# A minibinder on the strands of a bacterial cupin domain

The surface covered by the binder was a largely hydrophobic stretch of β-strands, bordered by loops and a few charged side chains, on a bacterial cupin domain-containing protein. The 94-residue minibinder paired its third strand with a target strand and laid two helices over the adjoining face.

Target sequence: AVAAPGAKSGVHTHPGTEAFLVLEGQLSQQTPHGVNVVEAGKTLAGGPAEHPMEVTNSGGEELHWLIMFVLDAKKPFASDATFE

Starting binder: GELDIRVERVSPNTLALVIRVRLPGDDRPREIVIGYADDPDSRERYRRSARRMLAVALEAMRRIPSADEADGEAGGRAAQRILEDHRDAILAAR

Co-folded model of the target and the binder:
């Protein structure tokens, strides 16, 4: 995936877990429990199924990252959500 | 069971390698999804790294042993460890 500085994914959920590997730049993940910041070359466990989250390029450079998901095949890939 | 492997658009600007699997001890079909940006450079990197991405996905099939772990924080941490194990190869193939 690729994002310009300041770009945001929007708050959403997935029907399974995910993990990130940041290839270039800086990734911030907003969750109900706080913000996780991940630098280039580092990984993040993305949280449980159906948890609300938002990915932001919080750095000054283009963000490149790899996402691996393990999802329920019978549910939509992503769903819009809010932090409550 | 047999692997069903495809490339699919998962968001307006992201393509993904998608592998449909049945995890050990899990009674629901799962999809392992590895996403790339949909641009010419990312598509070429995807092509060059496809074997590595498949290896990562197959390792997930072996290392995430239950539905509860696949859906929970432990599943995310297992996925993270798999990415870390392959990090240097992924970065070199990029």
């Amino acid at each position: 995936a690729v994002a310009a500085p300041g770009a945001k994914s929007g708050v959403h959920t997935h029907p399974g877990t995910e993990a990130f590997l940041v290839l270039e730049g800086q990734l911030s993940q907003q969750t109900p429990h706080g913000v996780n910041v991940v630098e280039a070359g580092k990984t993040l466990a993305g949280g449980p199924a159906e948890h609300p989250m938002e990915v932001t390029n919080s750095g000054g450079e283009e963000l490149h990252w790899l996402i691996m998901f393990v999802l329920d095949a019978k549910k939509p890939f992503a769903s819009d959500a809010t932090f409550e | 069971g047999e692997l069903d492997i495809r490339v699919e658009r998962v968001s307006p600007n992201t393509l993904a390698l998608v592998i449909r699997v049945r995890l050990p001890g899990d009674d629901r079909p799962r999809e392992i999804v590895i996403g790339y940006a949909d641009d010419p450079d990312s598509r070429e990197r995807y092509r060059r790294s496809a074997r590595r991405m498949l290896a990562v996905a197959l390792e997930a099939m072996r290392r995430i042993p239950s539905a509860d772990e696949a859906d929970g924080e432990a599943g995310g941490r297992a996925a993270q460890r798999i990415l870390e194990d392959h990090r240097d190869a992924i970065l070199a193939a990029r």

The structures were modeled, so every effect on binding described here is a prediction rather than a measurement. Each variant was made by mutating the template, meaning the best binder up to that point.

## A79->L + Q80->W + L83->W

In the binder's second helix, A79 grazed target A19 and M68, Q80 hydrogen-bonded to target T43, and L83 rested on target A19, F20 and M68. Should these mutations be adopted, the prediction ran, the target would be held more tightly. This variant became the template.

L79 reached target E18 and M68 through V70, while W80 kept the glutamine's contacts. W83 hydrogen-bonded to the backbone of target A19 and spread onto its L21, T43, L66 and I67. Fuller hydrophobic packing probably helped, although no single mutation could be credited.

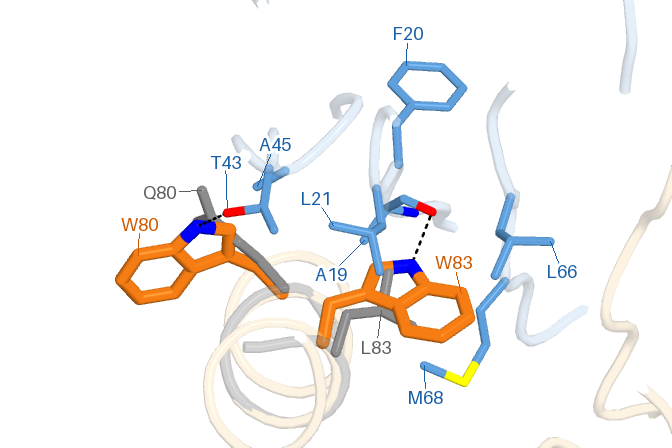
L83->W and Q80->W near target A19, F20, T43 and M68, with old side chains gray, new ones orange and target residues blue. Throughout, dashed lines are the polar contacts of just the one model drawn; only those that persist from model to model count as bonds in the text.

## D71->S + W83->L

Binder D71 lay against target A49 and shared a backbone hydrogen bond with it, while W83 spanned several target strands. Consider serine and leucine in their places: relative to the template, predicted affinity was sharply lowered.

S71 kept the backbone bond but lost the packing, and L83 touched only target A19 and T43. Either loss could have contributed.

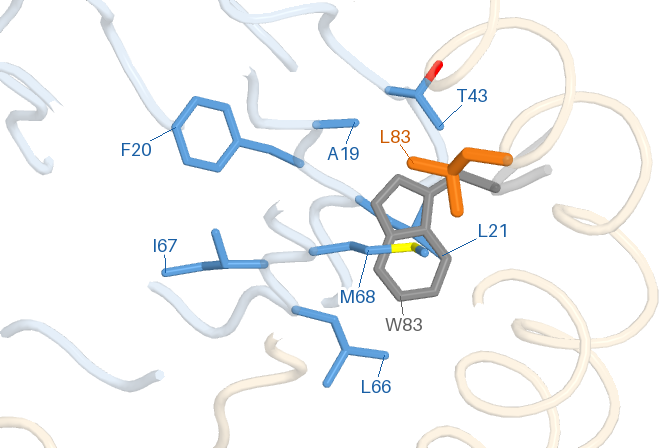
W83->L beside target A19, F20, T43 and M68.

## Y36->L + L79->Y

Binder Y36 only brushed target A1 and L66, whereas L79 sat against target E18 and M68 through V70. Assessed with both mutations, the binder was predicted to underperform the template badly.

No reliable bound arrangement emerged. Tyrosine may have been too bulky for position 79, but its effect was not isolated.

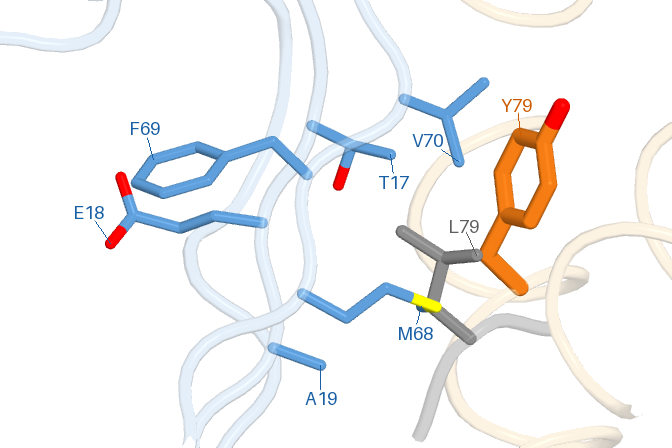
L79->Y with target E18, M68, F69 and V70.

## L79->A + L91->E

This variant shortened binder L79, which lay on target M68 and its neighbors, and put a charge in place of L91, which touched target L23 and G41. So, the variant versus the template: the variant was expected to bind far more weakly.

The complex could not be modeled with confidence. Lost packing and a carboxylate beside a target leucine were both plausible causes.

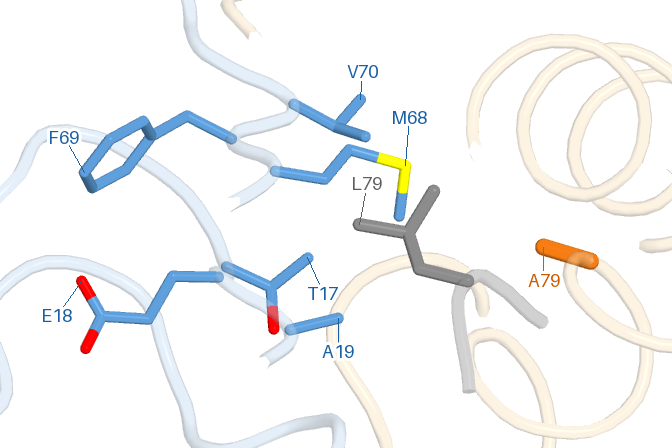
L79->A facing target E18, A19, M68 and V70.

## D71->L + W83->L

Leucine replaced both binder D71, the partner of target A49, and W83, which bonded to the backbone of target A19. Were this pair adopted, the target would be held much more weakly, according to the prediction.

The binder's placement was uncertain. Aspartate may have supported the shape of its loop, though the accompanying loss of tryptophan again clouded the reading.

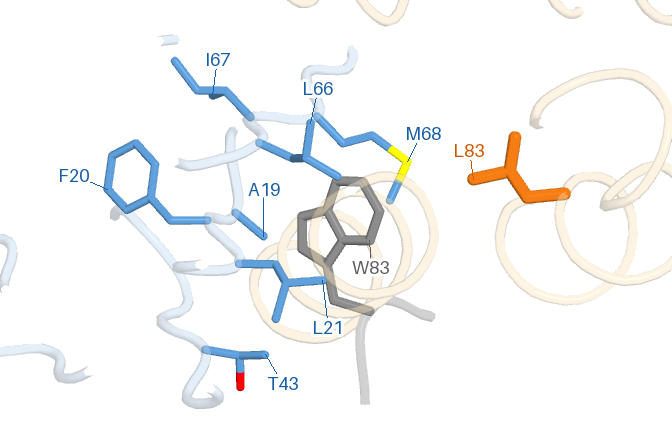
W83->L, laid onto the template's pose, near target A19, F20 and M68.

## A70->D + E73->D

Binder A70 hydrogen-bonded through its backbone to target T17, and E73 skimmed target P48. Consider aspartate at both positions: computed affinity fell far below the template's.

Without a dependable model of the complex, no contacts could explain the fall. One possibility was that the new charge at position 70 was costly to shield from water.

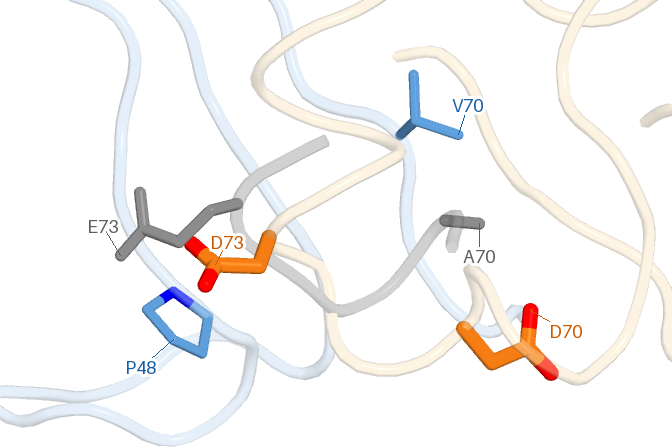
E73->D and A70->D near target P48 and V70.

## R28->G + E31->Q + W80->Q

Binder R28 formed a salt bridge with target D72, E31 paired its backbone with target L71, and W80 covered target T43 through A45. When assessed, the triple variant performed about like the template in the prediction, and was not kept.

The salt bridge vanished, but Q31 and Q80 preserved their predecessors' contacts, and binder A70 gained packing on target V70. Unless opposing effects canceled, neither the bridge nor the indole ring seemed essential.

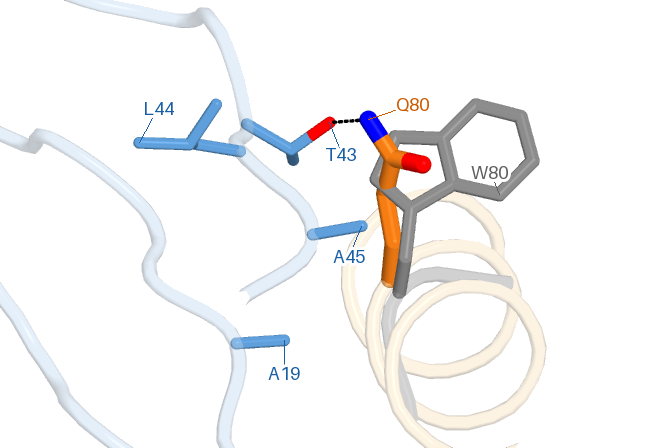
W80->Q over target T43, L44 and A45.

## L79->V + E84->V

Valine replaced binder L79, which touched target E18 and M68 through V70, and E84, which hydrogen-bonded to target T43. So, against the template, this variant's modeled binding was much weaker.

V79 reached only target A19 and M68, and V84 touched T43 without bonding to it. Shorter reach, the missing bond and valine's poor fit to helices could each have mattered.

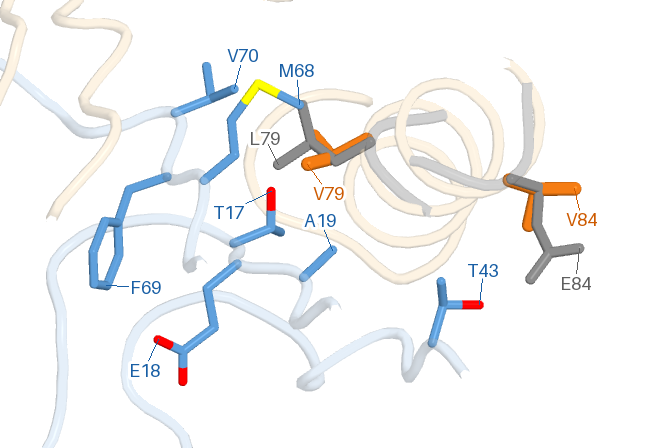
L79->V and E84->V with target A19, T43, M68 and V70.

## A37->I + W83->L

Binder A37, in the third strand, touched target A1 and V2, while W83 covered the patch around target A19. Should both mutations be adopted, the target was predicted to be held more tightly. The variant became the template.

I37 made a backbone hydrogen bond with target W65 and packed against W65 and I67, while L83 retained target A19 and F20. Isoleucine favors strands, and the extended pairing may have outweighed the smaller helical contact. Tryptophan at position 83 was evidently dispensable here, which cast more suspicion on the earlier D71 mutations.

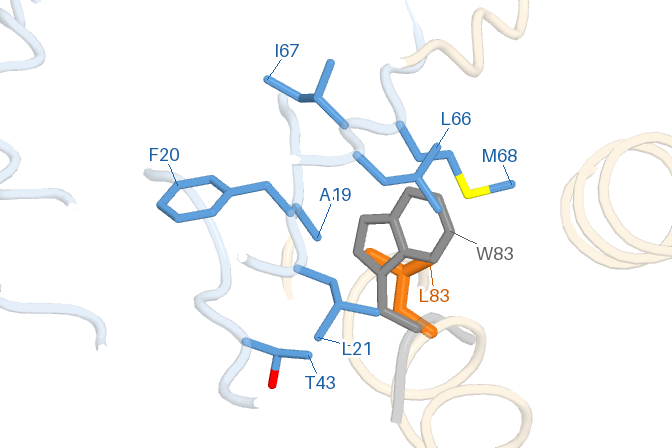
W83->L against target A19, F20, L66 and M68.

## R30->Y + W80->Q

Binder R30 leaned on target L71, and W80 on target T43 through A45. Consider tyrosine and glutamine there: relative to the new template, predicted affinity was lowered.

Y30 added contacts with target V70 and D72, while Q80 kept the bond to target T43 but missed L44. Since glutamine had been tolerated before, tyrosine or the changed template may have been responsible; the contacts did not settle it.

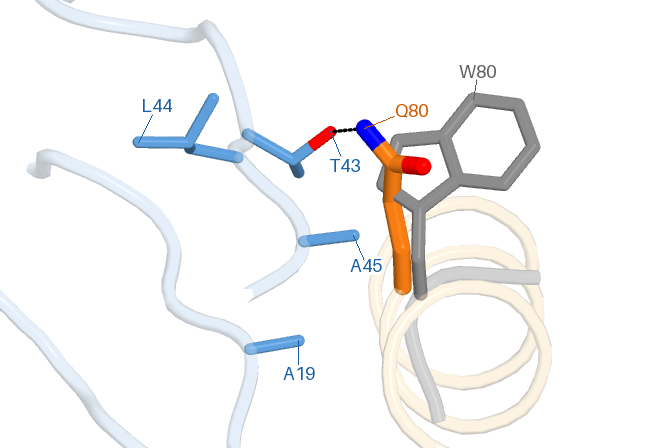
W80->Q alongside target A19, T43, L44 and A45.

## G35->E + I82->V

Binder G35 paired its backbone with target I67, and I82 had no lasting contact with the target. Assessed with these mutations, the binder was computed to outperform the template, and replaced it.

E35 kept the backbone bond and lay on target F69, while V82 met target M68. Binder N13 and I37 also gained contacts at the target's N-terminus. Replacing glycine may have steadied the strand as well as adding surface, but the valine's share was unknown.

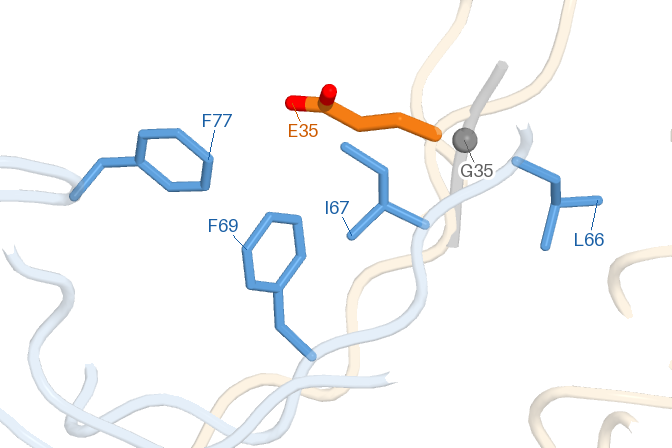
G35->E near target I67, F69 and F77.

## R28->K + I34->Y + G72->K

Binder R28 bridged to target D72, I34 rested on target L66 and M68, and G72 grazed target T17 and P48. So, the triple variant versus the template: predicted binding was far weaker.

The new residues kept much the same partners, but binder Y36 and M53 lost target L66, and V82 lost target M68. The larger ring at position 34 may have pushed these neighbors aside.

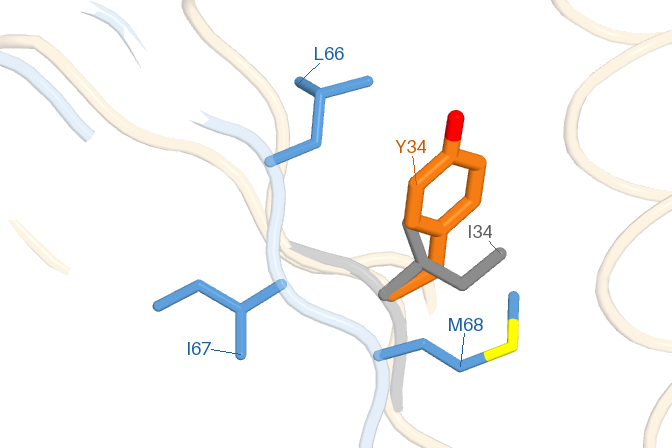
I34->Y beside target L66, I67 and M68.

## G75->N + R94->I

Binder G75 lightly touched target T17, while R94 bonded to the backbone of target L23 and formed a salt bridge with E24. Were these mutations adopted, the expected hold on the target would be much weaker.

Neither new residue kept a steady contact, and the binder shifted position. Isoleucine could not reproduce arginine's polar bonds, which may have anchored the helix end, although asparagine could also have disturbed the fit.

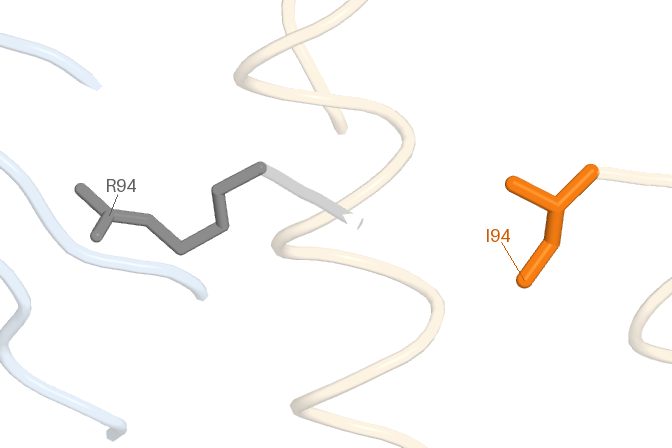
R94->I, with the old binder laid onto the new pose and no target residue close enough to draw.

## N13->F + V33->T

Binder N13 touched target V2, and V33 met target F69 through both backbone bonding and packing. Consider this pair of mutations: modeled affinity was lowered relative to the template.

T33 kept both interactions, while F13 touched target A1 and binder I37 lost target A1 and V2. That rearrangement, or a hydroxyl beside an aromatic ring, might have accounted for the decline.

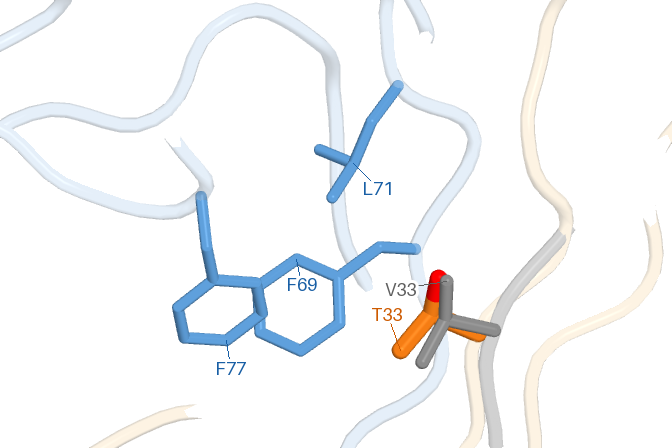
V33->T with target F69, L71 and F77.

## I32->V + G76->S + I90->L

Binder I32 brushed target F69 and V70, the G76 backbone bonded to target T17, and I90 lay on target L21 and L66. Once assessed, the variant was predicted to perform much like the template, which stayed in place.

V32 and L90 kept the same partners. S76 hydrogen-bonded to the backbone of target E18, G46 and G47, perhaps merely repaying the cost of displacing water.

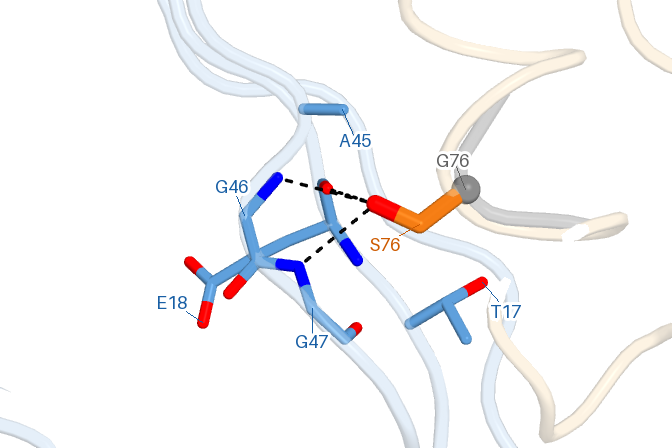
G76->S among target T17, E18, G46 and G47.

## R30->D + I34->L

In the binder's pairing strand, R30 touched target L71, and I34 touched target L66 and M68. So, set against the template, this variant was computed to bind far more weakly.

No trustworthy placement was found. Both replacements favor strands less than the originals did, and aspartate might also have been repelled by target D72.

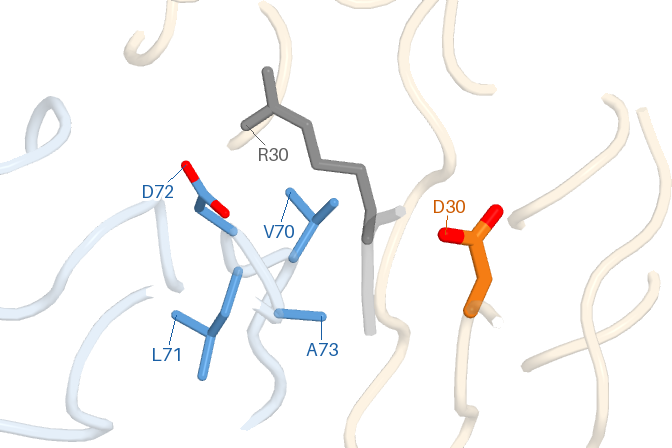
R30->D, laid onto the template's pose, near target V70, L71 and D72.

## R20->G + G76->S

Binder R20 sat near the similarly charged target K74, and the G76 backbone bonded to target T17. Should both mutations be adopted, the target was expected to be held about equally tightly. The template was retained.

G20 removed the charge pairing, and S76 again bonded to the backbone of target E18, G46 and G47. The repulsion may have been mild, and the added bonds again brought no evident gain.

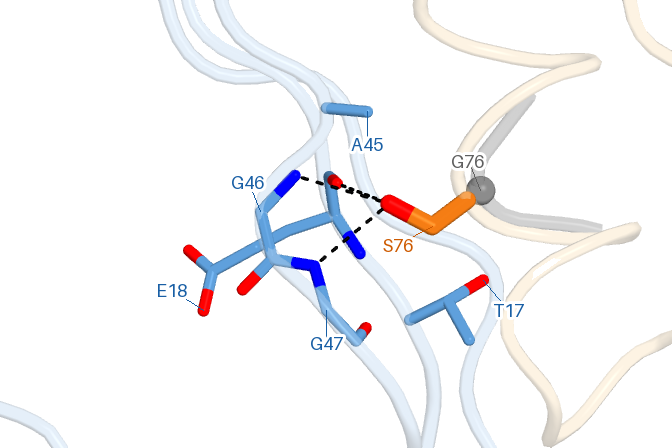
G76->S next to target T17, E18, G46 and G47.

## R30->G + E31->Y

Binder R30 rested on target L71, while E31 paired with that residue's backbone and touched target A73. Consider glycine and tyrosine instead: predicted affinity was greatly lowered relative to the template.

G30 made no lasting contact, and Y31 touched target L71 without the backbone bond. This end of the paired strand had probably loosened.

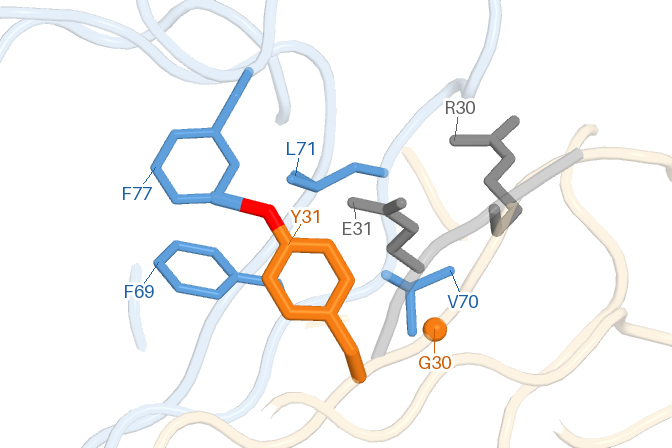
E31->Y and R30->G near target F69, V70 and L71, with the old binder laid onto the new pose.

## The resulting binder

The best design was the G35->E + I82->V variant, which also carried A37->I + A79->L + Q80->W, with position 83 returned to leucine. It was predicted to bind far better than the starting binder, and its interface was modeled with confidence.

Final binder: GELDIRVERVSPNTLALVIRVRLPGDDRPREIVIEYIDDPDSRERYRRSARRMLAVALEAMRRIPSADEADGEAGGRALWRVLEDHRDAILAAR

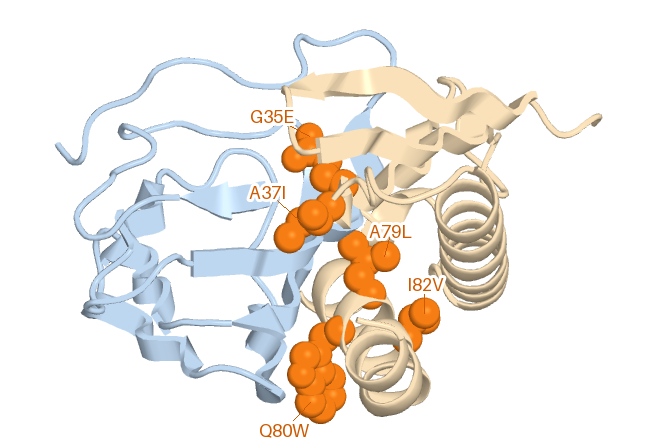
The final complex, with the target pale blue, the binder pale orange and side chains that differ from the start as orange spheres.

## What the target asked of a binder

The predictions favored an intact strand pairing, with the backbones of binder P29, E31, V33 and E35 bonded to target A73, L71, F69 and I67. The preferred strand carried β-branched hydrophobic residues at 33, 34 and 37, arginine at 30, and glutamate in place of glycine at 35.

Over the target's hydrophobic face, around A19, L21, L66 and M68, they favored leucine at binder position 79 and nonpolar side chains at 82, 83, 90 and 91. Position 83 could accommodate leucine or tryptophan, and position 80 tryptophan or glutamine, depending on context. At the rim, the favored designs kept binder D71 against target A49, E84 bonded to target T43, and R94 bridged to target E24.

Because mutations were always combined, the warnings remained inferences. The predictions argued against shrinking or greatly enlarging binder L79, crowding position 34, weakening the strand at 30 and 31, or placing acids at 70 and 91. Extra hydrogen bonds from position 76 brought no evident benefit, whereas the predicted gains came with well-fitted packing around a preserved strand pairing.